# Changing a minibinder against an ASCH domain-containing protein

The surface that the binder covered on this ASCH domain-containing protein from Novosphingobium consisted of two helical stretches and their adjoining loops, with hydrophobic side chains lying among charged ones. All structures and binding outcomes here were computed, and none came from an experiment.

Target sequence: MKALTVHQPFASLIMAGAKPYEFRSWRPHAAMIGQRVVIHASSRKISKPLAADLFVAVRDQALSSIVTATLDPAKALPVLARAWEPAGEPLPLSAGLGTVIIGQPIPAQEVADAPGLPLAEGEQDLWAWPMLDVQRWTQPAPESGAQRFWHWTRS

Starting binder, 68 residues: MEKEELKKEIEEALEGYKKALEEEGLYSEEMPKGKRKGYKDYTPEQKEKLKDSLSNLIKLYRKEYDRR

Predicted starting complex, target first:
Amino acid sequence: MKALTVHQPFASLIMAGAKPYEFRSWRPHAAMIGQRVVIHASSRKISKPLAADLFVAVRDQALSSIVTATLDPAKALPVLARAWEPAGEPLPLSAGLGTVIIGQPIPAQEVADAPGLPLAEGEQDLWAWPMLDVQRWTQPAPESGAQRFWHWTRS
Amino acid sequence: MEKEELKKEIEEALEGYKKALEEEGLYSEEMPKGKRKGYKDYTPEQKEKLKDSLSNLIKLYRKEYDRR
């Protein structure tokens, strides 16, 4: 099984079912479409200013990016609150969180209509990868990550 | 805390937070969503005025995270 490394809080947002699309400037190889992959949280520490901006943007619908505009607020806000001010166990880092099926990538402009917001200049060349059939693990599986798709050996 | 009780507390905290935003001119029902400022664009004075209501709201959403 392959893995895809994602920065927090976005890895946990996918696993909460709050983030239906992963946005990348590149498409998965055709053989990866319809495949189950591990979503792996990177080692990158969560920026408190970023977590704050995301929480308020989603809470207040002050939406300036396709990423925040496509989040499900009810599912996203608890994750973002944990990311902004952890009061115990923080969001996991350097770990596999669960699995998704990668759907057919579509241009980011095709998903922009649902939130009613135009794409920002840096978003026009993005691909939206549907994150389908989310299966969250009860315990994160510690592992270091790699770029693009990499081979998941832990089970 | 039961799911229904937590939901009610979140709704009450949200009402207090919205009033604080309105007092700072950061929110109104008529304001277009694209015209609302993001948190990075709040002044330090605005952040201080919102601090208690926002902290309360964040605590409740963290409890929701732990419940799920």

The binder's first helix met target Arg59 and Asp60, its long loop ran past target Asp53 and Val56, and its second helix lay across target Phe55, Pro78, Arg82 and Trp84. Each mutant was built on, and compared with, the best design so far, called the current lead. All changes were in the binder.

## Tyr17→Leu and Leu21→Val

The Tyr17→Leu, Leu21→Val mutant was predicted to bind far less strongly than the starting design. In the first helix, Tyr17 had rested against target Arg59 and hydrogen-bonded to Asp60, which Leu21 only grazed. Leucine cannot supply that bond, a possible cause, though the mutant could not be placed reliably on the target.

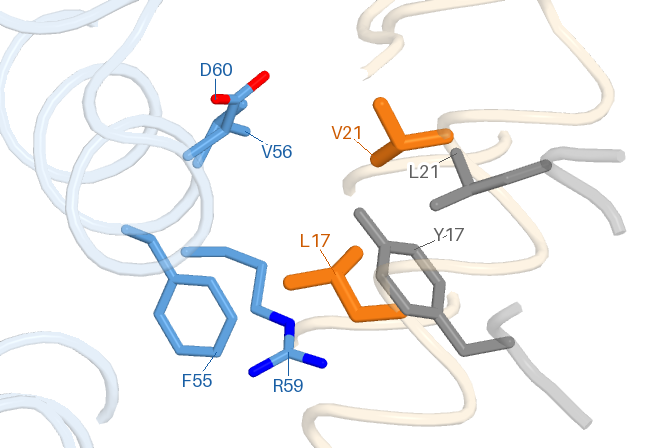
Tyr17→Leu and Leu21→Val beside target Phe55, Val56, Arg59 and Asp60, with old side chains gray, new ones orange and target residues blue. Throughout, dashed lines are the polar contacts of just the one model drawn; the text goes by what most predictions agree on, which may be fewer bonds.

## Tyr39→Met and Tyr65→Asn

With Tyr39→Met and Tyr65→Asn, the modelled hold on the target became much looser. The loop's Tyr39 had covered target Ala52, Val56 and Trp84, and the second helix's Tyr65 had covered Pro78, Val79, Arg82 and Leu91. No dependable binding geometry emerged, and losing either aromatic ring could have been responsible.

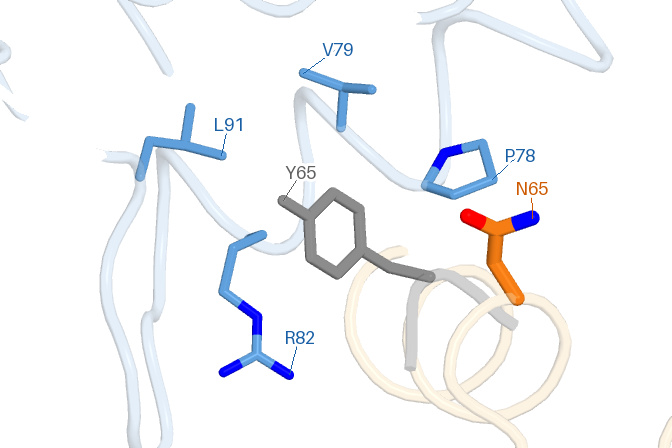
Tyr65→Asn, laid onto the earlier design's pose, with target Pro78, Val79, Arg82 and Leu91.

## Leu14→Arg and Arg62→Ile

With Leu14→Arg and Arg62→Ile, binding was expected to decrease. Position 14 still touched target Arg59 but now set one positive charge beside another. In the second helix, Ile62 stayed against target Ala81, Arg82 and Glu85 but lacked arginine's salt bridge and backbone hydrogen bond to Glu85. Either electrostatic cost seemed plausible.

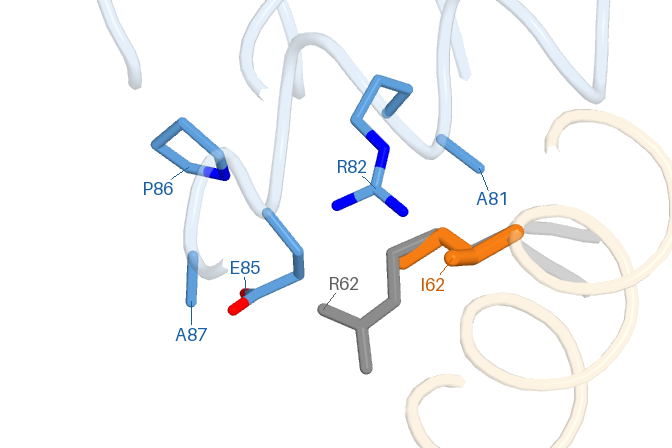
Arg62→Ile with target Ala81, Arg82, Glu85, Pro86 and Ala87.

## Gly38→Ser and Ile58→Ala

The Gly38→Ser, Ile58→Ala mutant's predicted interaction gained strength over the current lead. Ser38 brushed target Asp53, where glycine had made no lasting contact. Ala58 kept target Phe55 and Trp84 but gave up Ala81 and Glu85, while binder Arg62 gained a hydrogen bond to Ala81's backbone. A smaller side chain may have let the second helix settle differently, though neither change was tested alone. Both were carried forward.

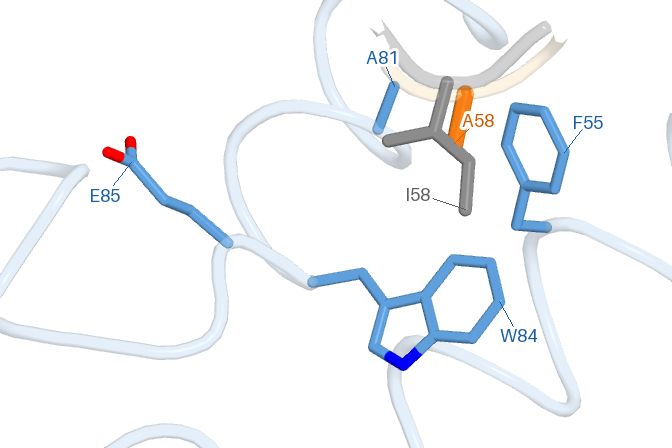
Ile58→Ala with target Phe55, Ala81, Trp84 and Glu85.

## Tyr17→Ile

The Tyr17→Ile mutant's computed affinity appeared far lower than the current lead's. Tyrosine had touched and hydrogen-bonded to target Asp60, whereas the mutant had no trustworthy placement. This lone change showed that Tyr17 mattered, probably because a branched hydrocarbon offers neither its reach nor a hydroxyl for the carboxylate.

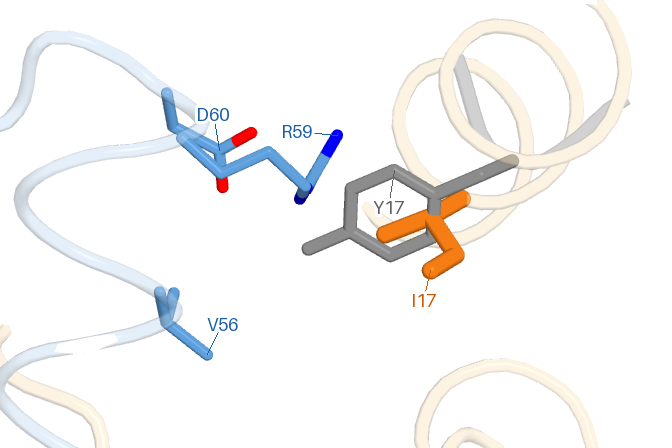
Tyr17→Ile with target Val56, Arg59 and Asp60.

## Tyr39→His

The Tyr39→His mutant was predicted to bind less strongly than the current lead. Histidine kept contact with target Asp53 and Val56, but lost Ala52 and the hydrogen bond from its own backbone to Asp53. The smaller, more polar ring apparently covered this patch less well.

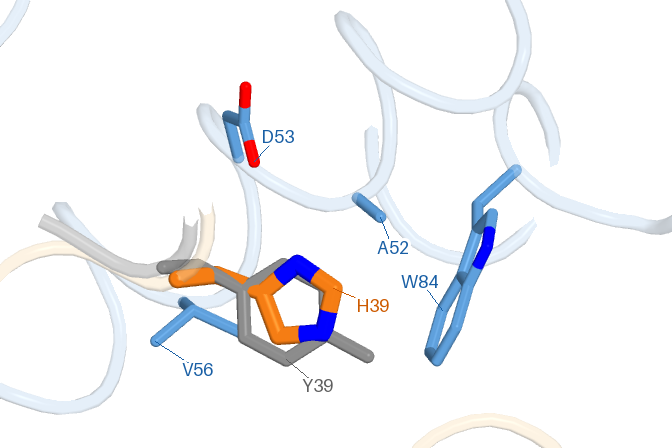
Tyr39→His with target Ala52, Asp53, Val56 and Trp84.

## Arg62→Met and Tyr65→Phe

Arg62→Met with Tyr65→Phe greatly loosened the modelled hold. Both residues kept their target neighbours, but Met62 could not reproduce arginine's hydrogen bond to the backbone of target Ala81. That loss, the missing charge or the missing tyrosine hydroxyl may have mattered.

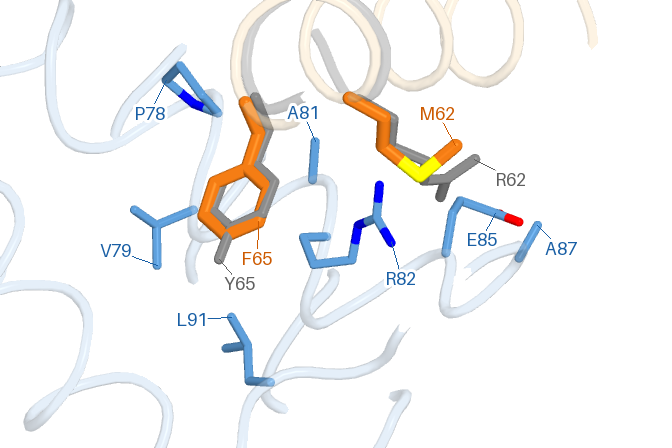
Tyr65→Phe and Arg62→Met with target Pro78, Val79, Ala81, Arg82, Glu85, Ala87 and Leu91.

## Lys40→Tyr and Tyr65→Leu

After Lys40→Tyr and Tyr65→Leu, binding was expected to fall sharply. Lys40's backbone had hydrogen-bonded to target Asp53, and Tyr65 had spanned the patch around Pro78. The mutant's position was too uncertain to read contacts from, but it had given up both a positive charge near an aspartate and a broad ring.

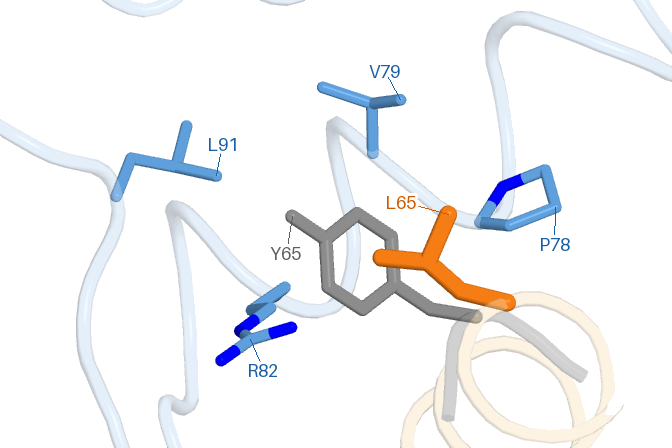
Tyr65→Leu with target Pro78, Val79, Arg82 and Leu91.

## Tyr17→Ala and Arg68→Glu

The Tyr17→Ala, Arg68→Glu mutant's predicted interaction lost much of its strength. The changes removed the groups that had hydrogen-bonded to target Asp60 and, at the binder's tail, to the backbone of target Ala74. No credible arrangement was found, in keeping with the earlier Tyr17 replacements, although Glu68 may have contributed.

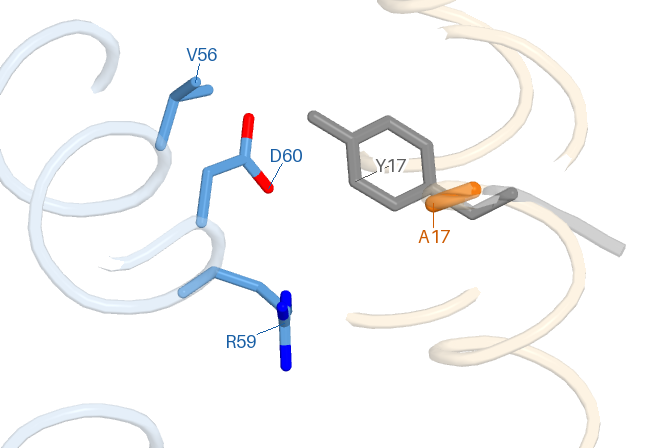
Tyr17→Ala, laid onto the earlier design's pose, with target Val56, Arg59 and Asp60.

## Leu14→Gln and Tyr65→Ala

With Leu14→Gln and Tyr65→Ala, computed affinity appeared much lower. Gln14 still leaned on target Arg59, but Ala65 reached only Pro78, leaving Val79, Arg82 and Leu91. Binder Arg62 also lost its hold on target Ala81. The uncovered patch was the likelier cause, though the pairing left this open.

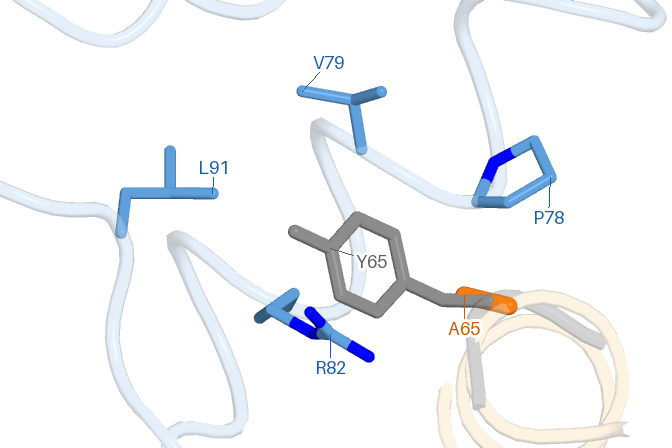
Tyr65→Ala with target Pro78, Val79, Arg82 and Leu91.

## Lys18→Glu and Lys33→Glu

The Lys18→Glu, Lys33→Glu mutant was predicted to bind far less strongly than the current lead. Replacing Lys18 removed a like charge near target Arg59, yet the binder shifted and Glu18 hydrogen-bonded to target Ser47 instead. Glu33 lost lysine's contact with target Gln61 and its backbone pairing with Leu63, and binder Lys40 let go of Asp53. Any relief from repulsion seemed outweighed by the disturbed loop.

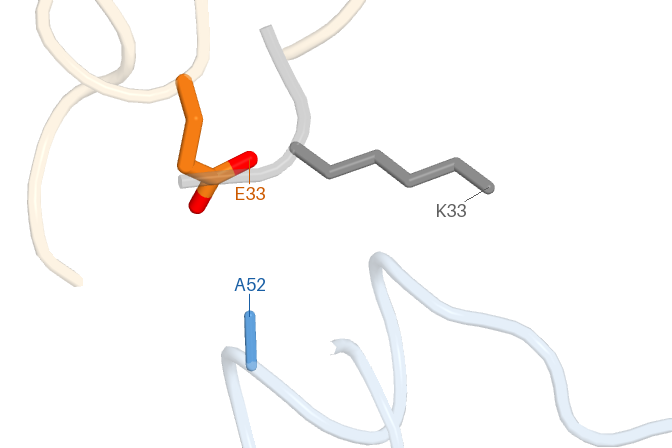
Lys33→Glu, with the old binder laid onto the new pose, and target Ala52.

## Tyr39→Trp and Asp66→Glu

Tyr39→Trp with Asp66→Glu tightened the modelled hold. Trp39 retained tyrosine's contacts with target Ala52, Asp53 and Val56, and Glu66 retained the salt bridge to target Arg82. The gains appeared at binder Ser38, which now hydrogen-bonded to target Asp53 and the backbones of Asp53 and Ala57. The larger ring may have seated the loop better, but the credit could not be divided. Both changes joined the current lead.

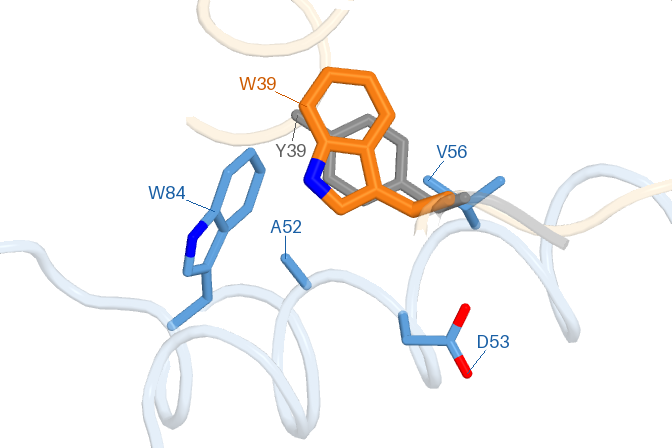
Tyr39→Trp with target Ala52, Asp53, Val56 and Trp84.

## Lys47→Gln and Glu48→Lys

With Lys47→Gln and Glu48→Lys, binding was expected to decrease greatly. Neither second-helix position touched the target consistently, before or after. Binder Arg68 came near the like-charged target Arg136, but the contacts did not really explain so large a loss.

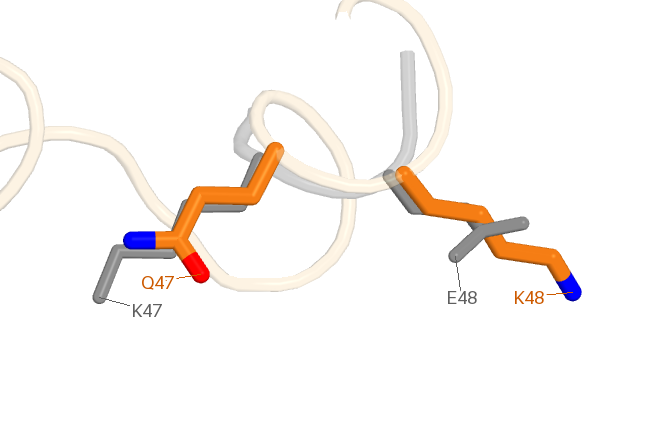
Lys47→Gln and Glu48→Lys, with no target residue close enough to be drawn.

## Ser38→Lys and Tyr61→Val

The Ser38→Lys, Tyr61→Val mutant's predicted interaction weakened substantially. Ser38 had hydrogen-bonded to target Asp53 and Ala57, while Tyr61 had lain across Phe55, Leu77 and Pro78. The modelling gave no reliable complex. Lysine may have been too long for serine's niche, or valine too short for tyrosine's.

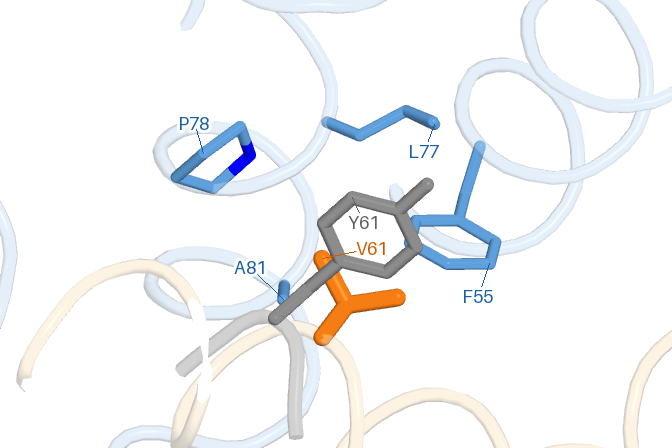
Tyr61→Val with target Phe55, Leu77, Pro78 and Ala81.

## Glu64→Asn

The Glu64→Asn mutant's computed affinity appeared far below the current lead's. Glutamate had rested on target Pro78, which the shorter asparagine no longer held. Binder Glu66 lost its salt bridge to target Arg82, and binder Arg62 moved its hydrogen bond from Ala81's backbone to Glu85's. Glutamate's length or charge perhaps helped position this end of the helix.

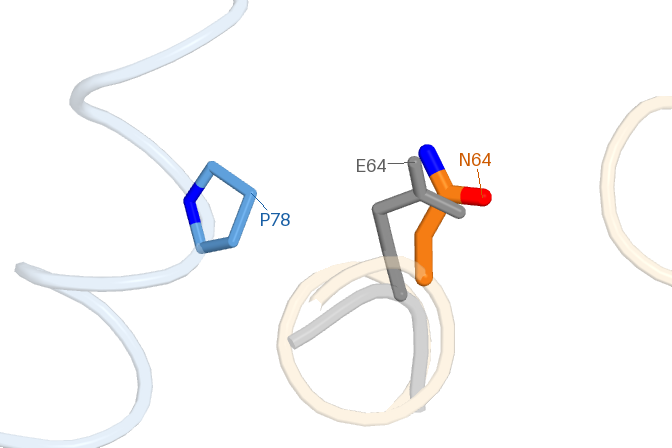
Glu64→Asn with target Pro78.

## Tyr42→Trp

The Tyr42→Trp mutant was predicted to bind more strongly than the current lead. In the loop, tyrosine had only skimmed target Val56 and Asp60, whereas tryptophan sat against Val56. Binder Trp39 also extended to target Pro49. The broader ring probably buried more hydrophobic surface, and this change was kept.

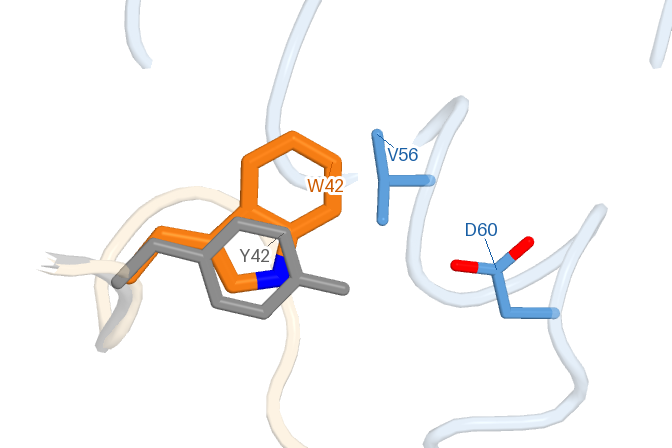
Tyr42→Trp with target Val56 and Asp60.

## Trp42→Tyr and Tyr61→Leu

Trp42→Tyr with Tyr61→Leu loosened the modelled hold. The binder took a different pose, with Tyr42 off target Val56 and just grazing Asp53. Leu61 kept target Phe55 but traded Leu77 and Pro78 for Val56 and Arg59. Since the reversion undid a favourable change, leucine's own cost remained uncertain.

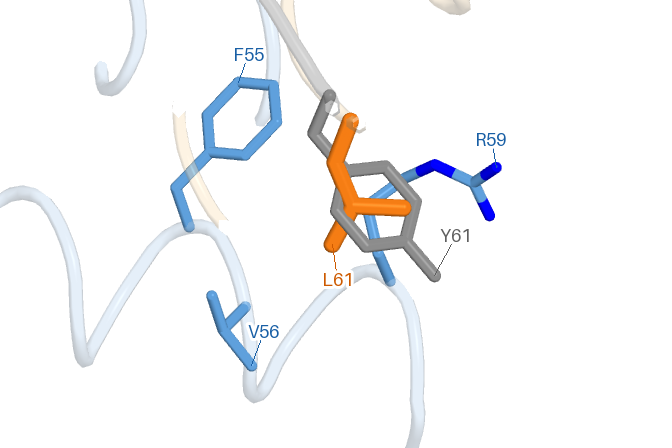
Tyr61→Leu, with the old binder laid onto the new pose, and target Phe55, Val56 and Arg59.

## Gly34→Tyr and Leu57→Met

After Gly34→Tyr and Leu57→Met, binding was expected to decline. Tyr34 lost glycine's faint contact with target Leu63. In the second helix, Met57 kept target Phe55 but lost Arg59, which binder Tyr17 also left. Binder Arg62 exchanged its bonds to the backbones of Ala81 and Trp84 for one to Glu85's. Leucine's branched shape may have fitted better, or the loop may have needed glycine's flexibility.

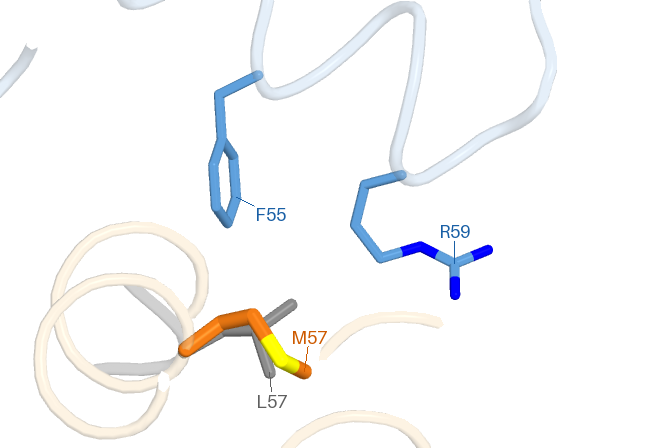
Leu57→Met with target Phe55 and Arg59.

## Trp39→Phe and Glu64→Phe

The Trp39→Phe, Glu64→Phe mutant's predicted interaction lost considerable strength. Phe39 kept tryptophan's contacts except target Pro49. Phe64 still touched target Pro78, but binder Arg62 again moved from the backbones of Ala81 and Trp84 to Glu85's, and Tyr17 left Arg59. The smaller ring at 39 or the lost charge at 64 could have contributed; touching Pro78 did not suffice.

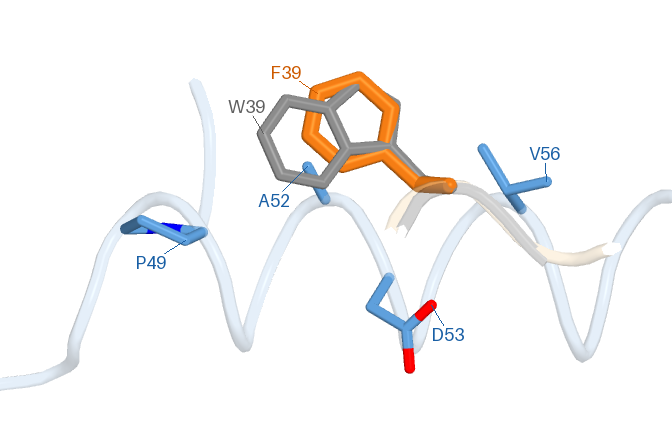
Trp39→Phe with target Pro49, Ala52, Asp53 and Val56.

## The final design

The best design carried Gly38→Ser, Tyr39→Trp, Tyr42→Trp, Ile58→Ala and Asp66→Glu. It was predicted to bind far better than the starting design, with a confidently modelled interface.

Final sequence: MEKEELKKEIEEALEGYKKALEEEGLYSEEMPKGKRKSWKDWTPEQKEKLKDSLSNLAKLYRKEYERR

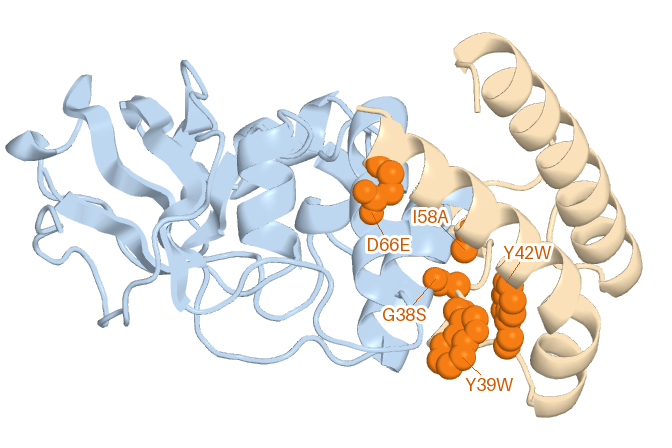
The whole final complex, with the target pale blue, the binder pale orange and side chains that differ from the start as orange spheres.

## What this target wants from a binder

In the first helix, the predictions favoured Tyr17, with its ring against target Arg59 and its hydroxyl available to Asp60. In the loop, they favoured a small hydrogen-bonding residue at 38 beside target Asp53 and Ala57, and broad tryptophan rings at 39 and 42 over the surface from Pro49 to Val56.

In the second helix, they favoured Leu57 and a small residue at 58 near target Phe55 and Trp84, and tyrosines at 61 and 65 around Pro78. The preferred charged residues were Arg62 bonding to the target backbone, Glu64 beside Pro78, and an acid at 66 facing Arg82. The evidence was most direct at 17, 39, 42 and 64, where single changes were tested; elsewhere it rested on pairs.

The predictions argued against aliphatic residues at 17, smaller rings at 39 or 42, and replacing Glu64. Less directly, they discouraged replacing Tyr65, removing Arg62's charge, adding positive charge beside target Arg59, or turning Lys18 and Lys33 acidic together. Even the paired changes at 47 and 48, away from the target, carried a large predicted cost.